# A minibinder for a Lactobacillaceae phage tail protein

Target, a phage tail protein or possibly one domain of it: MSVKISAKQELGVTKLFEVKESNKNIRATWELQKMMTKLSIVQETVGDSPADFEKVIDTMLDVQTKTINYIVNTLGLDDKQAAKVDEMEFNDTMTFAVRISSELLHIEAQPADEKETGLED

Starting binder, 65 residues: MKKEEILRKLEERYEEVYGNSNYVGAFYTYAQFQYQIERADEKTGEKILKRYEKELEEVRKRRNQ

In silico complex, binder last:
Amino acid sequence: MSVKISAKQELGVTKLFEVKESNKNIRATWELQKMMTKLSIVQETVGDSPADFEKVIDTMLDVQTKTINYIVNTLGLDDKQAAKVDEMEFNDTMTFAVRISSELLHIEAQPADEKETGLED
Amino acid sequence: MKKEEILRKLEERYEEVYGNSNYVGAFYTYAQFQYQIERADEKTGEKILKRYEKELEEVRKRRNQ
Repeated sequence: MSVKISAKQELGVTKLFEVKESNKNIRATWELQKMMTKLSIVQETVGDSPADFEKVIDTMLDVQTKTINYIVNTLGLDDKQAAKVDEMEFNDTMTFAVRISSELLHIEAQPADEKETGLED
Repeated sequence: MKKEEILRKLEERYEEVYGNSNYVGAFYTYAQFQYQIERADEKTGEKILKRYEKELEEVRKRRNQ
């Protein structure tokens, strides 16, 4: 199966990108989520030492590179389109990645159902 | 409340906690809540906003420790 993803806002193209719901694409999506969770933990737990500061910076650089690569690889962007993603403000890049990943995983407004089931304990 | 207001409040809550900081992971989480609210009806969107507010409350408690 596949999903069709718009990039009109980000790339100015009207075509929809067809993205296969392959093991490769789904694995890449979970790896992105895992990476974002790790970054959040690092940013919340580091102290003020120079080593802690370097750890945060290294993680942020890695996250930026991997997020851009995720978008480029998942949508199959050519070099000109990839350059447009690289020129985006990073928060816009993150929003783009969130939308791609959410549509691939068919995430909808149902997280409360799983929490209700898990909360009965 | 209207979806536009729910989304405005989501942004306000994010900015109150993170607005002067480069918390990239926190923005990713904010964008996930935004995505879900945009696709939810208003009642479900309000529940999602309240869940985000609870998560931010836990962040503020950790910062005060």

The site is a mostly helical surface. It combines nonpolar target residues, including L32, M36, F90, M94 and V98, with polar ones such as Q33, Q43, R99 and E103. The binder meets it mainly with its second helix and the loop leading into that helix.

All structures are computed, and each swap's effect is inferred from a model rather than measured. Every step is compared with the baseline, the best design up to that point.

## The second helix and its leading loop

Step 1. Does swapping Y to E at position 35 make the binder stick better to the target?

Prediction: No, it makes binding worse. In the second helix, the binder's Y35 lies against the target's R99, S102 and E103. Glutamate gives up these contacts and touches V98 instead, although the binder's R39 now reaches S102. The broad ring probably covers this patch better, and a negative charge may be unwelcome near the target's E103. The baseline keeps Y35.

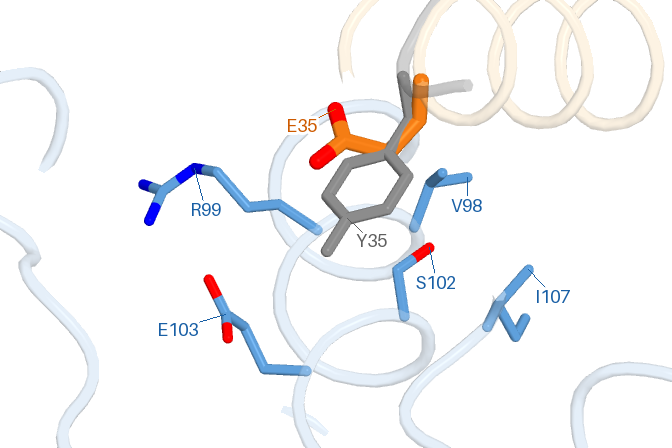
Y to E at position 35 near target V98, R99, S102 and E103, with the old side chain in gray, the new one in orange and target residues in blue. Throughout, dashed lines are the polar contacts of just the one model drawn; the text goes by what most predictions agree on, which may be fewer bonds.

Step 2. What is the binding verdict on N to T at position 22?

Prediction: Indifferent, with no real change. This loop residue hydrogen bonds to the target's Q43 through its backbone, and threonine does the same. A main-chain bond need not depend on the side chain, which may explain the tolerance. The swap is not carried forward.

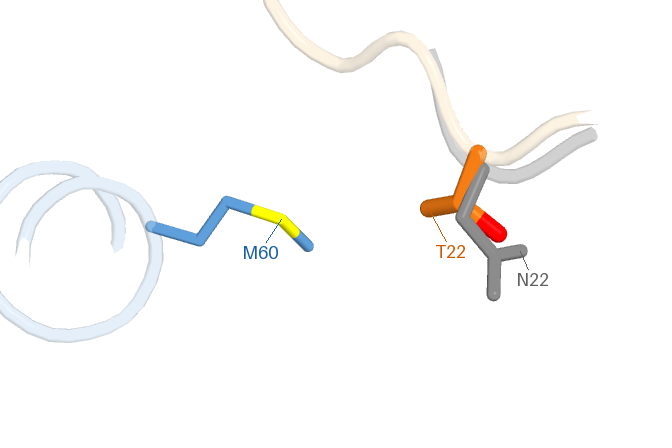
N to T at position 22, with target M60.

Step 3. Is Y to W at position 28 affinity-enhancing, affinity-reducing or affinity-neutral?

Prediction: Affinity-enhancing. The binder's Y28, in the second helix, sits among the target's L32, M36 and V98. Tryptophan keeps those neighbors, extends to M94 and A97, and forms a hydrogen bond with Q33. Its larger indole ring seems to fill this nonpolar hollow more completely, while the ring NH offers a donor for the polar edge. W28 enters the baseline.

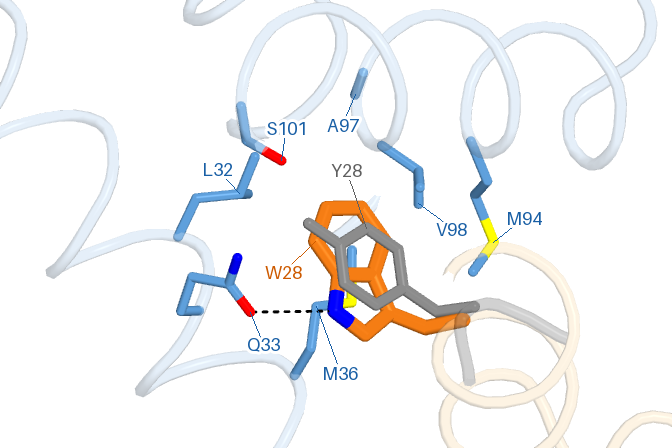
Y to W at position 28, among target L32, Q33, M36, M94, A97 and V98.

Step 4. Would Y to N at position 23 count as an affinity-maturing change?

Prediction: Yes, it matures affinity. In the binder's loop, tyrosine simply rests against the target's Q43. Asparagine retains that contact, settles against the target's S40 and hydrogen bonds to its backbone. A short amide appears better suited to this polar spot than a bulky ring. N23 is carried forward alongside W28.

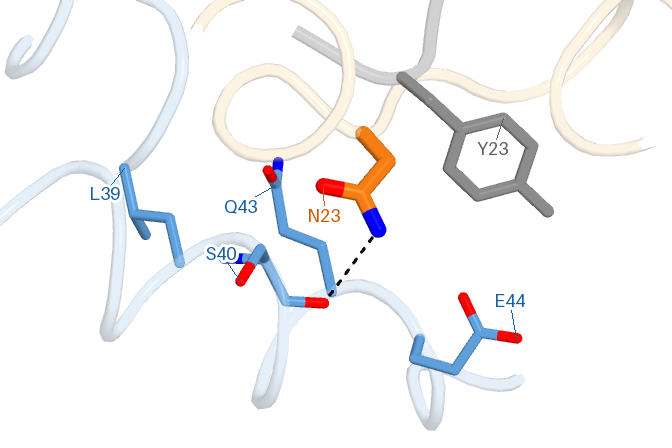
Y to N at position 23, beside target L39, S40, Q43 and E44.

## The third helix and the edges of the site

Step 5. With T to E at position 44 and R to N at position 63 together, is binding tighter, looser or the same?

Prediction: Looser. Both positions are in the binder's third helix. T44 only grazes the target's Q110 and P111, and its replacement just brushes Q110. The binder's R63 forms a salt bridge with the target's E44, which neutral asparagine cannot maintain. The binder's R62 takes over that pairing, but its N23 loses the hydrogen bond to the target's S40. These losses could explain the decline, though neither swap is tested alone. Both are dropped.

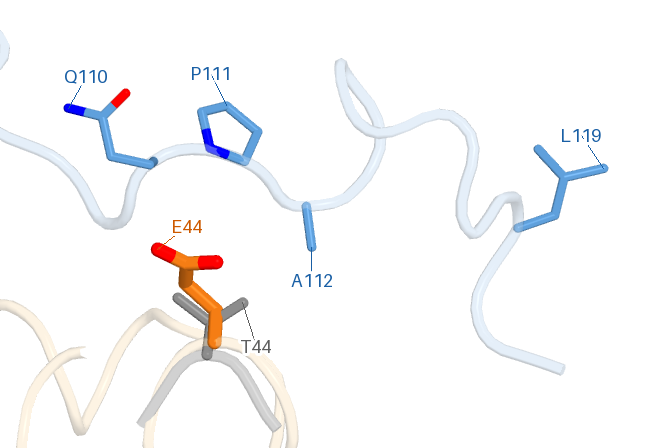
T to E at position 44, with target Q110, P111, A112 and L119.

Step 6. Does K to R at position 50 help the binder hold on to the target?

Prediction: No, binding stays roughly where it was. Neither side chain makes lasting contact with the target from this third-helix position. The positive charge is also conserved, so the interface has little to respond to. K50 stays.

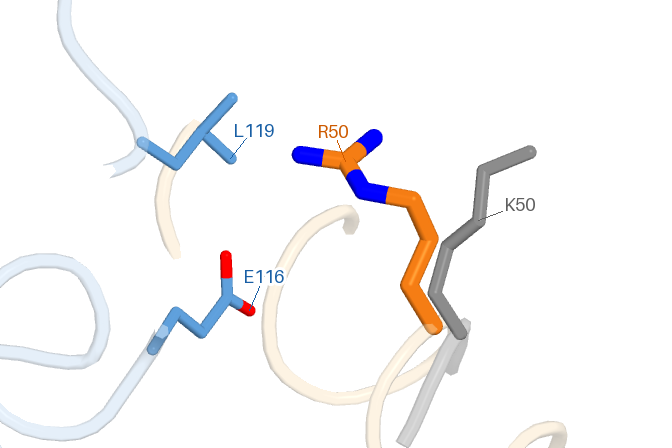
K to R at position 50, with target E116 and L119.

Step 7. What is the verdict on N to F at position 22?

Prediction: Indifferent, with essentially unchanged binding. The loop keeps its backbone hydrogen bond to the target's Q43, and the new ring reaches the target's V56. There is evidently room for a large nonpolar group in the model, but the added contact brings no clear benefit. The baseline is unchanged.

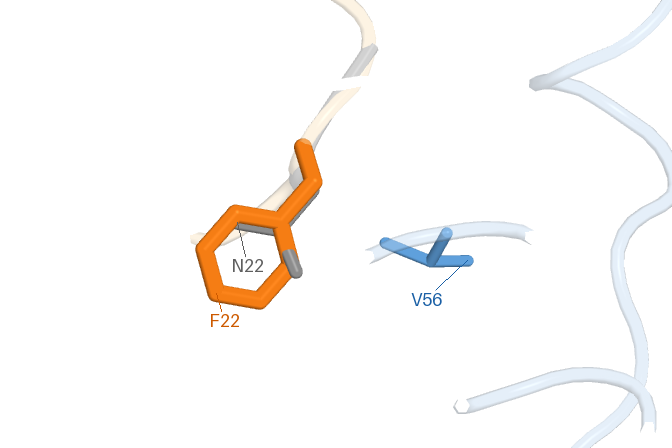
N to F at position 22, next to target V56.

Step 8. How should R to Y at position 39, combined with R to E at position 51, be categorised for affinity?

Prediction: Affinity-reducing. In this baseline, the binder's R39 in the second helix only skims the target's R99, E103 and A109. Tyrosine is similarly distant from R99, E103 and E108. Position 51, in the third helix, has no regular target partner before or after.

Nearby, the binder's Y35 gains contact and a hydrogen bond with the target's E108, while the binder's Q36 loses hold of I107. Removing positive charge and adding negative charge may be costly against this acidic region, but the step cannot apportion the effect. Neither swap is kept.

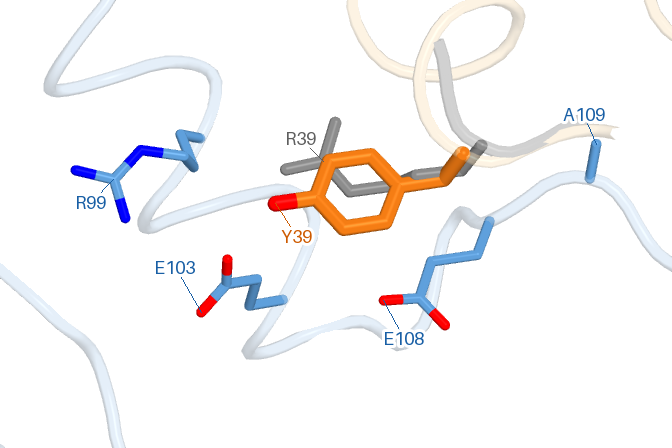
R to Y at position 39, near target R99, E103, E108 and A109.

Step 9. Would R to L at position 51 mature affinity?

Prediction: No, it erodes affinity severely. The binder's R51 has no persistent contact with the target, whereas leucine touches the target's A112. The contacts do not explain so large a drop. Arginine might support the binder's own fold or offer longer-range attraction to the target's acidic tail, but both ideas are conjecture. R51 remains.

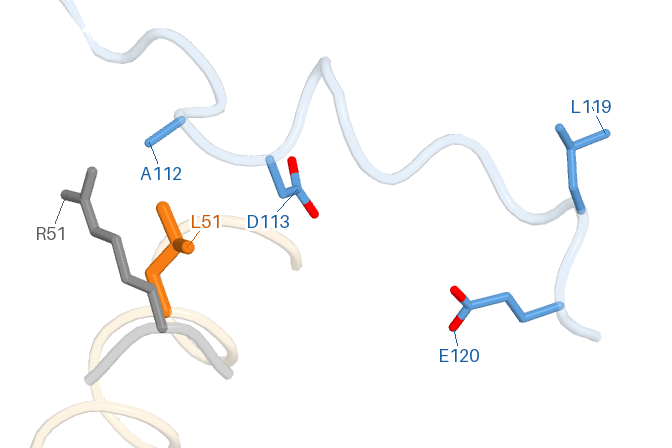
R to L at position 51, with target A112, D113, L119 and E120.

## Along the main binding face

Step 10. Do N to L at position 22 and A to L at position 31 together give tighter, looser or the same binding?

Prediction: Tighter. In the loop, L22 preserves the backbone bond to the target's Q43 and adds contact with V56. In the second helix, A31 touches only the target's V98, while leucine spans M94, T95 and V98. The binder's Q32 loses its own contact with V98.

Leucine plausibly fills space that alanine leaves open over this largely nonpolar surface. Since F22 also reaches V56 without a predicted gain, position 31 is a tempting explanation, but neither leucine is tested separately. Both join the baseline.

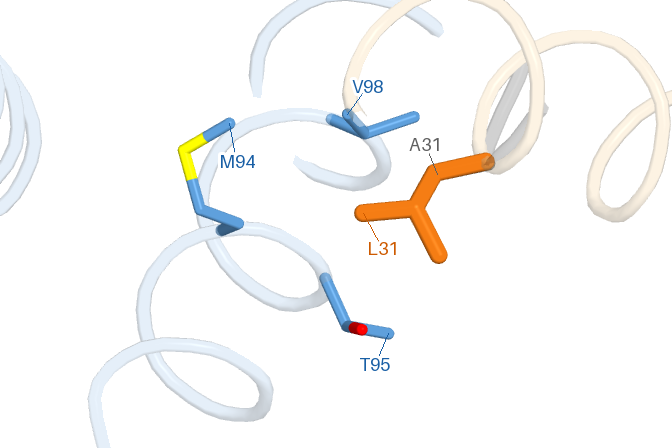
A to L at position 31, against target M94, T95 and V98.

Step 11. Does R to Y at position 39, on its own, make the binder stick better?

Prediction: No, it weakens binding. The binder's R39 lightly touches the target's R99, E103 and A109, and tyrosine stays marginally in reach of R99 and E103. Such faint contacts explain little. Arginine does form a salt bridge with E103 in the starting model, so its charge may help even without a close pairing. This swap could therefore account for some of the decline in step 8. R39 is retained.

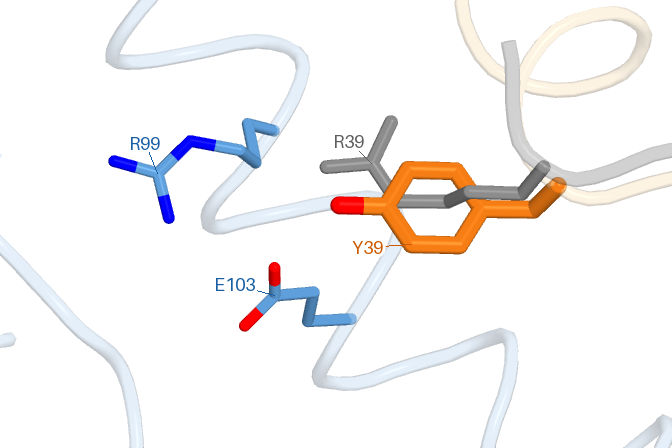
R to Y at position 39, beside target R99 and E103.

Step 12. What is the binding verdict on Y to V at position 35?

Prediction: Unfavorable, with weaker binding. Tyrosine's contact with the target's R99, S102 and E103 gives way to a glancing touch on V98 and S102. The binder's R39 gains a salt bridge to E103 and a hydrogen bond to the backbone of I107, yet these do not make up the difference. Acidic glutamate and neutral valine both fall short here, which points to the ring's size and reach more than to charge. Y35 stays.

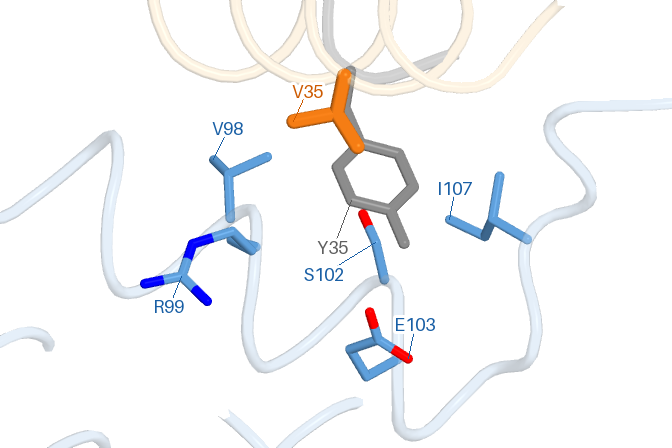
Y to V at position 35, near target V98, R99, S102 and E103.

## Around the hydrophobic patch and its rim

Step 13. Does E to L at position 55 enhance affinity, reduce it or leave it neutral?

Prediction: Affinity-neutral. This third-helix position stays clear of the target with either residue. A nonpolar side chain has little to offer an interface when there is no partner surface to bury it against. The baseline keeps E55.

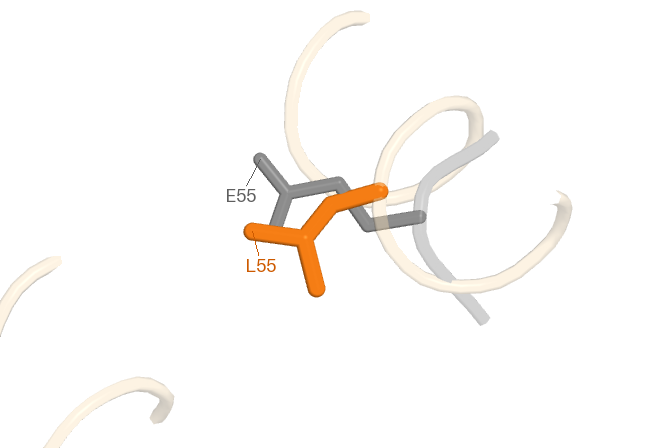
E to L at position 55, with no target residue near enough to draw.

Step 14. Is W to F at position 28 an affinity-maturing swap?

Prediction: No, it erodes affinity. Phenylalanine still meets the target's L32, M36, M94 and V98, but it misses A97 and cannot hydrogen bond to Q33. The binder's Q32 regains contact with V98, without rescuing the result. Tyrosine lacks the same A97 and Q33 interactions, suggesting that tryptophan's advantage lies in its larger ring, its well-placed donor or both. W28 is kept.

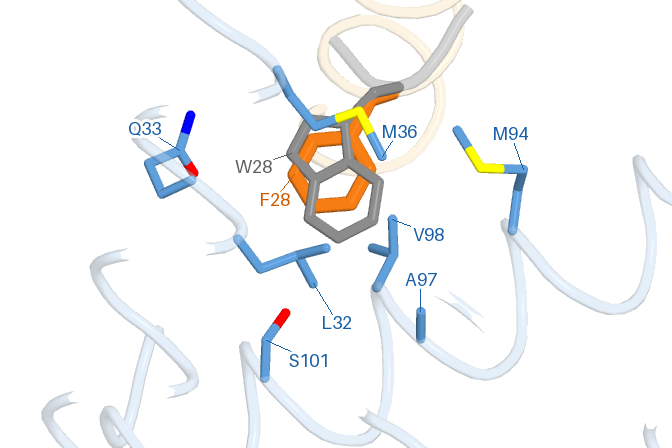
W to F at position 28, among target L32, Q33, M36, M94, A97 and V98.

Step 15. Tighter, looser or the same: what follows from T to D at position 44?

Prediction: The same. The binder's T44 now just brushes the target's A109, and aspartate makes no sustained contact. An acidic residue seems tolerable at this peripheral spot. That casts some suspicion on the position 63 swap in step 5, although both the acid and the baseline differ. T44 remains.

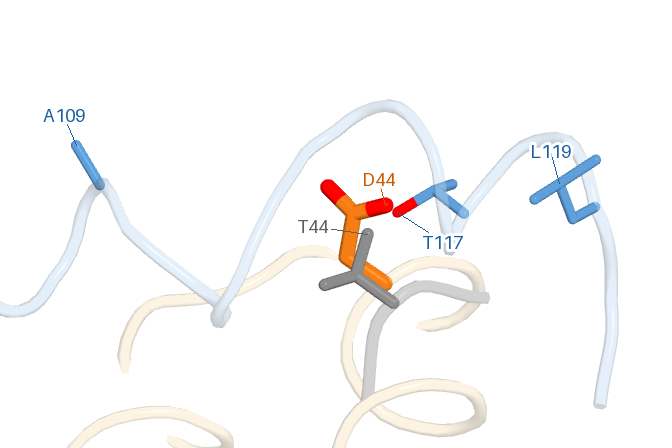
T to D at position 44, with target A109, T117 and L119.

Step 16. Does A to H at position 26 improve the binder's grip?

Prediction: No, binding stays about level. Near the start of the second helix, alanine and histidine both only skirt the target's S40, so the extra bulk apparently finds little use. Elsewhere, the binder's Y18 picks up contact and a hydrogen bond with the target's E44, with no net gain. The swap is not adopted.

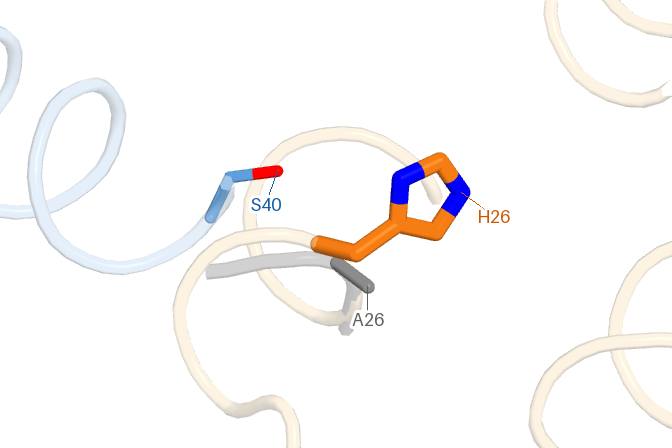
A to H at position 26, beside target S40.

Step 17. What is the verdict on G to L at position 25 together with L to N at position 31?

Prediction: Strongly unfavorable, with much weaker binding. At the start of the second helix, G25 hydrogen bonds through its backbone to the target's Q43. Leucine loses that bond and presses against the target's M36 and S40. At position 31, asparagine keeps contact with the target's T95 and V98 and hydrogen bonds to T95, but leaves M94.

The binder also changes its seating. Its V24 gains the target's L39, while its N23 loses the contacts with S40 and Q43, including the hydrogen bond. Bulk at position 25 may push the loop away, and an amide at 31 may suit the nonpolar surface poorly. Their shares cannot be separated, and both swaps are discarded.

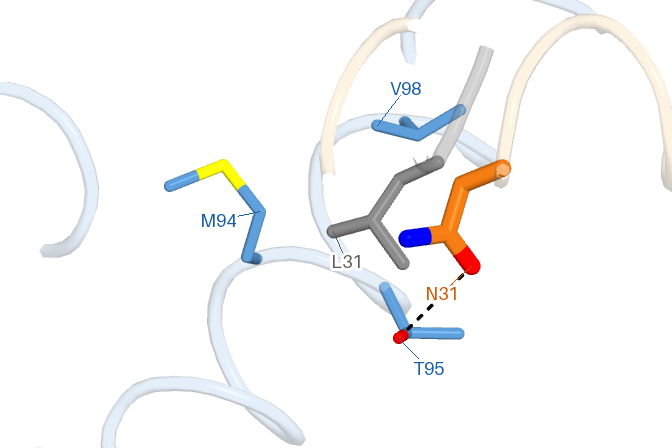
L to N at position 31, with target M94, T95 and V98.

## The whole interface

The best design is the baseline set in step 10. It carries N to L at position 22, Y to N at position 23, Y to W at position 28 and A to L at position 31. Its predicted binding is far better than the starting binder's, and the modelled interface is a confident one.

Final binder: MKKEEILRKLEERYEEVYGNSLNVGAFWTYLQFQYQIERADEKTGEKILKRYEKELEEVRKRRNQ

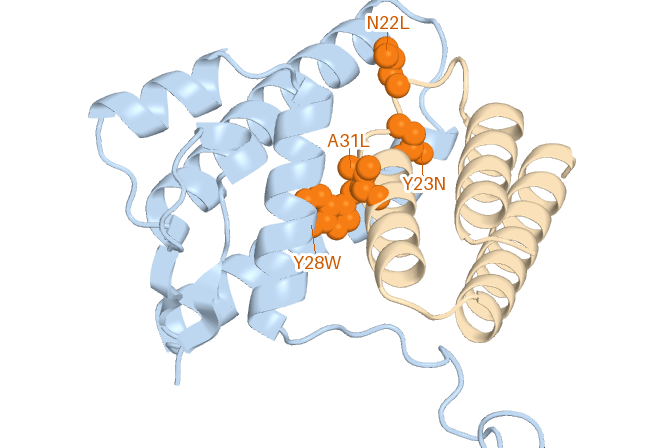
The whole final complex, with the target in pale blue, the binder in pale orange and the side chains that differ from the start as orange spheres.

## What this target wants from a binder

The predictions favor a helix that covers the target's nonpolar patch closely. Tryptophan suits position 28, where it reaches from the target's L32 and M36 to M94, A97 and V98 and hydrogen bonds to Q33. Leucine at 31, adopted together with leucine at 22, covers M94, T95 and V98. Tyrosine at 35 supplies a broad ring against R99, S102 and E103.

At the loop end, they favor a close approach to the target's Q43, which bonds to the backbone of binder positions 22, 24 and 25. Position 22 accepts varied side chains, while glycine is the prudent choice at 25. Position 23 prefers asparagine, whose small amide bonds to the target's S40 backbone and, in the final model, to E44.

Other binder contacts are present but untested. V24 nestles against the target's M60, V63, F90 and M94, and F27 against N91 and M94. Q32 bonds to the target's Q33, and Q36 rests on I107.

Around the edge, the predictions favor keeping the binder's R39 and R51 and, less certainly, R63 with its salt bridge to the target's E44. They argue against smaller rings at 28, losing the ring at 35, and pairing bulk at 25 with a polar residue at 31. The single swaps tried at positions 26, 44, 50 and 55 offer no predicted gain.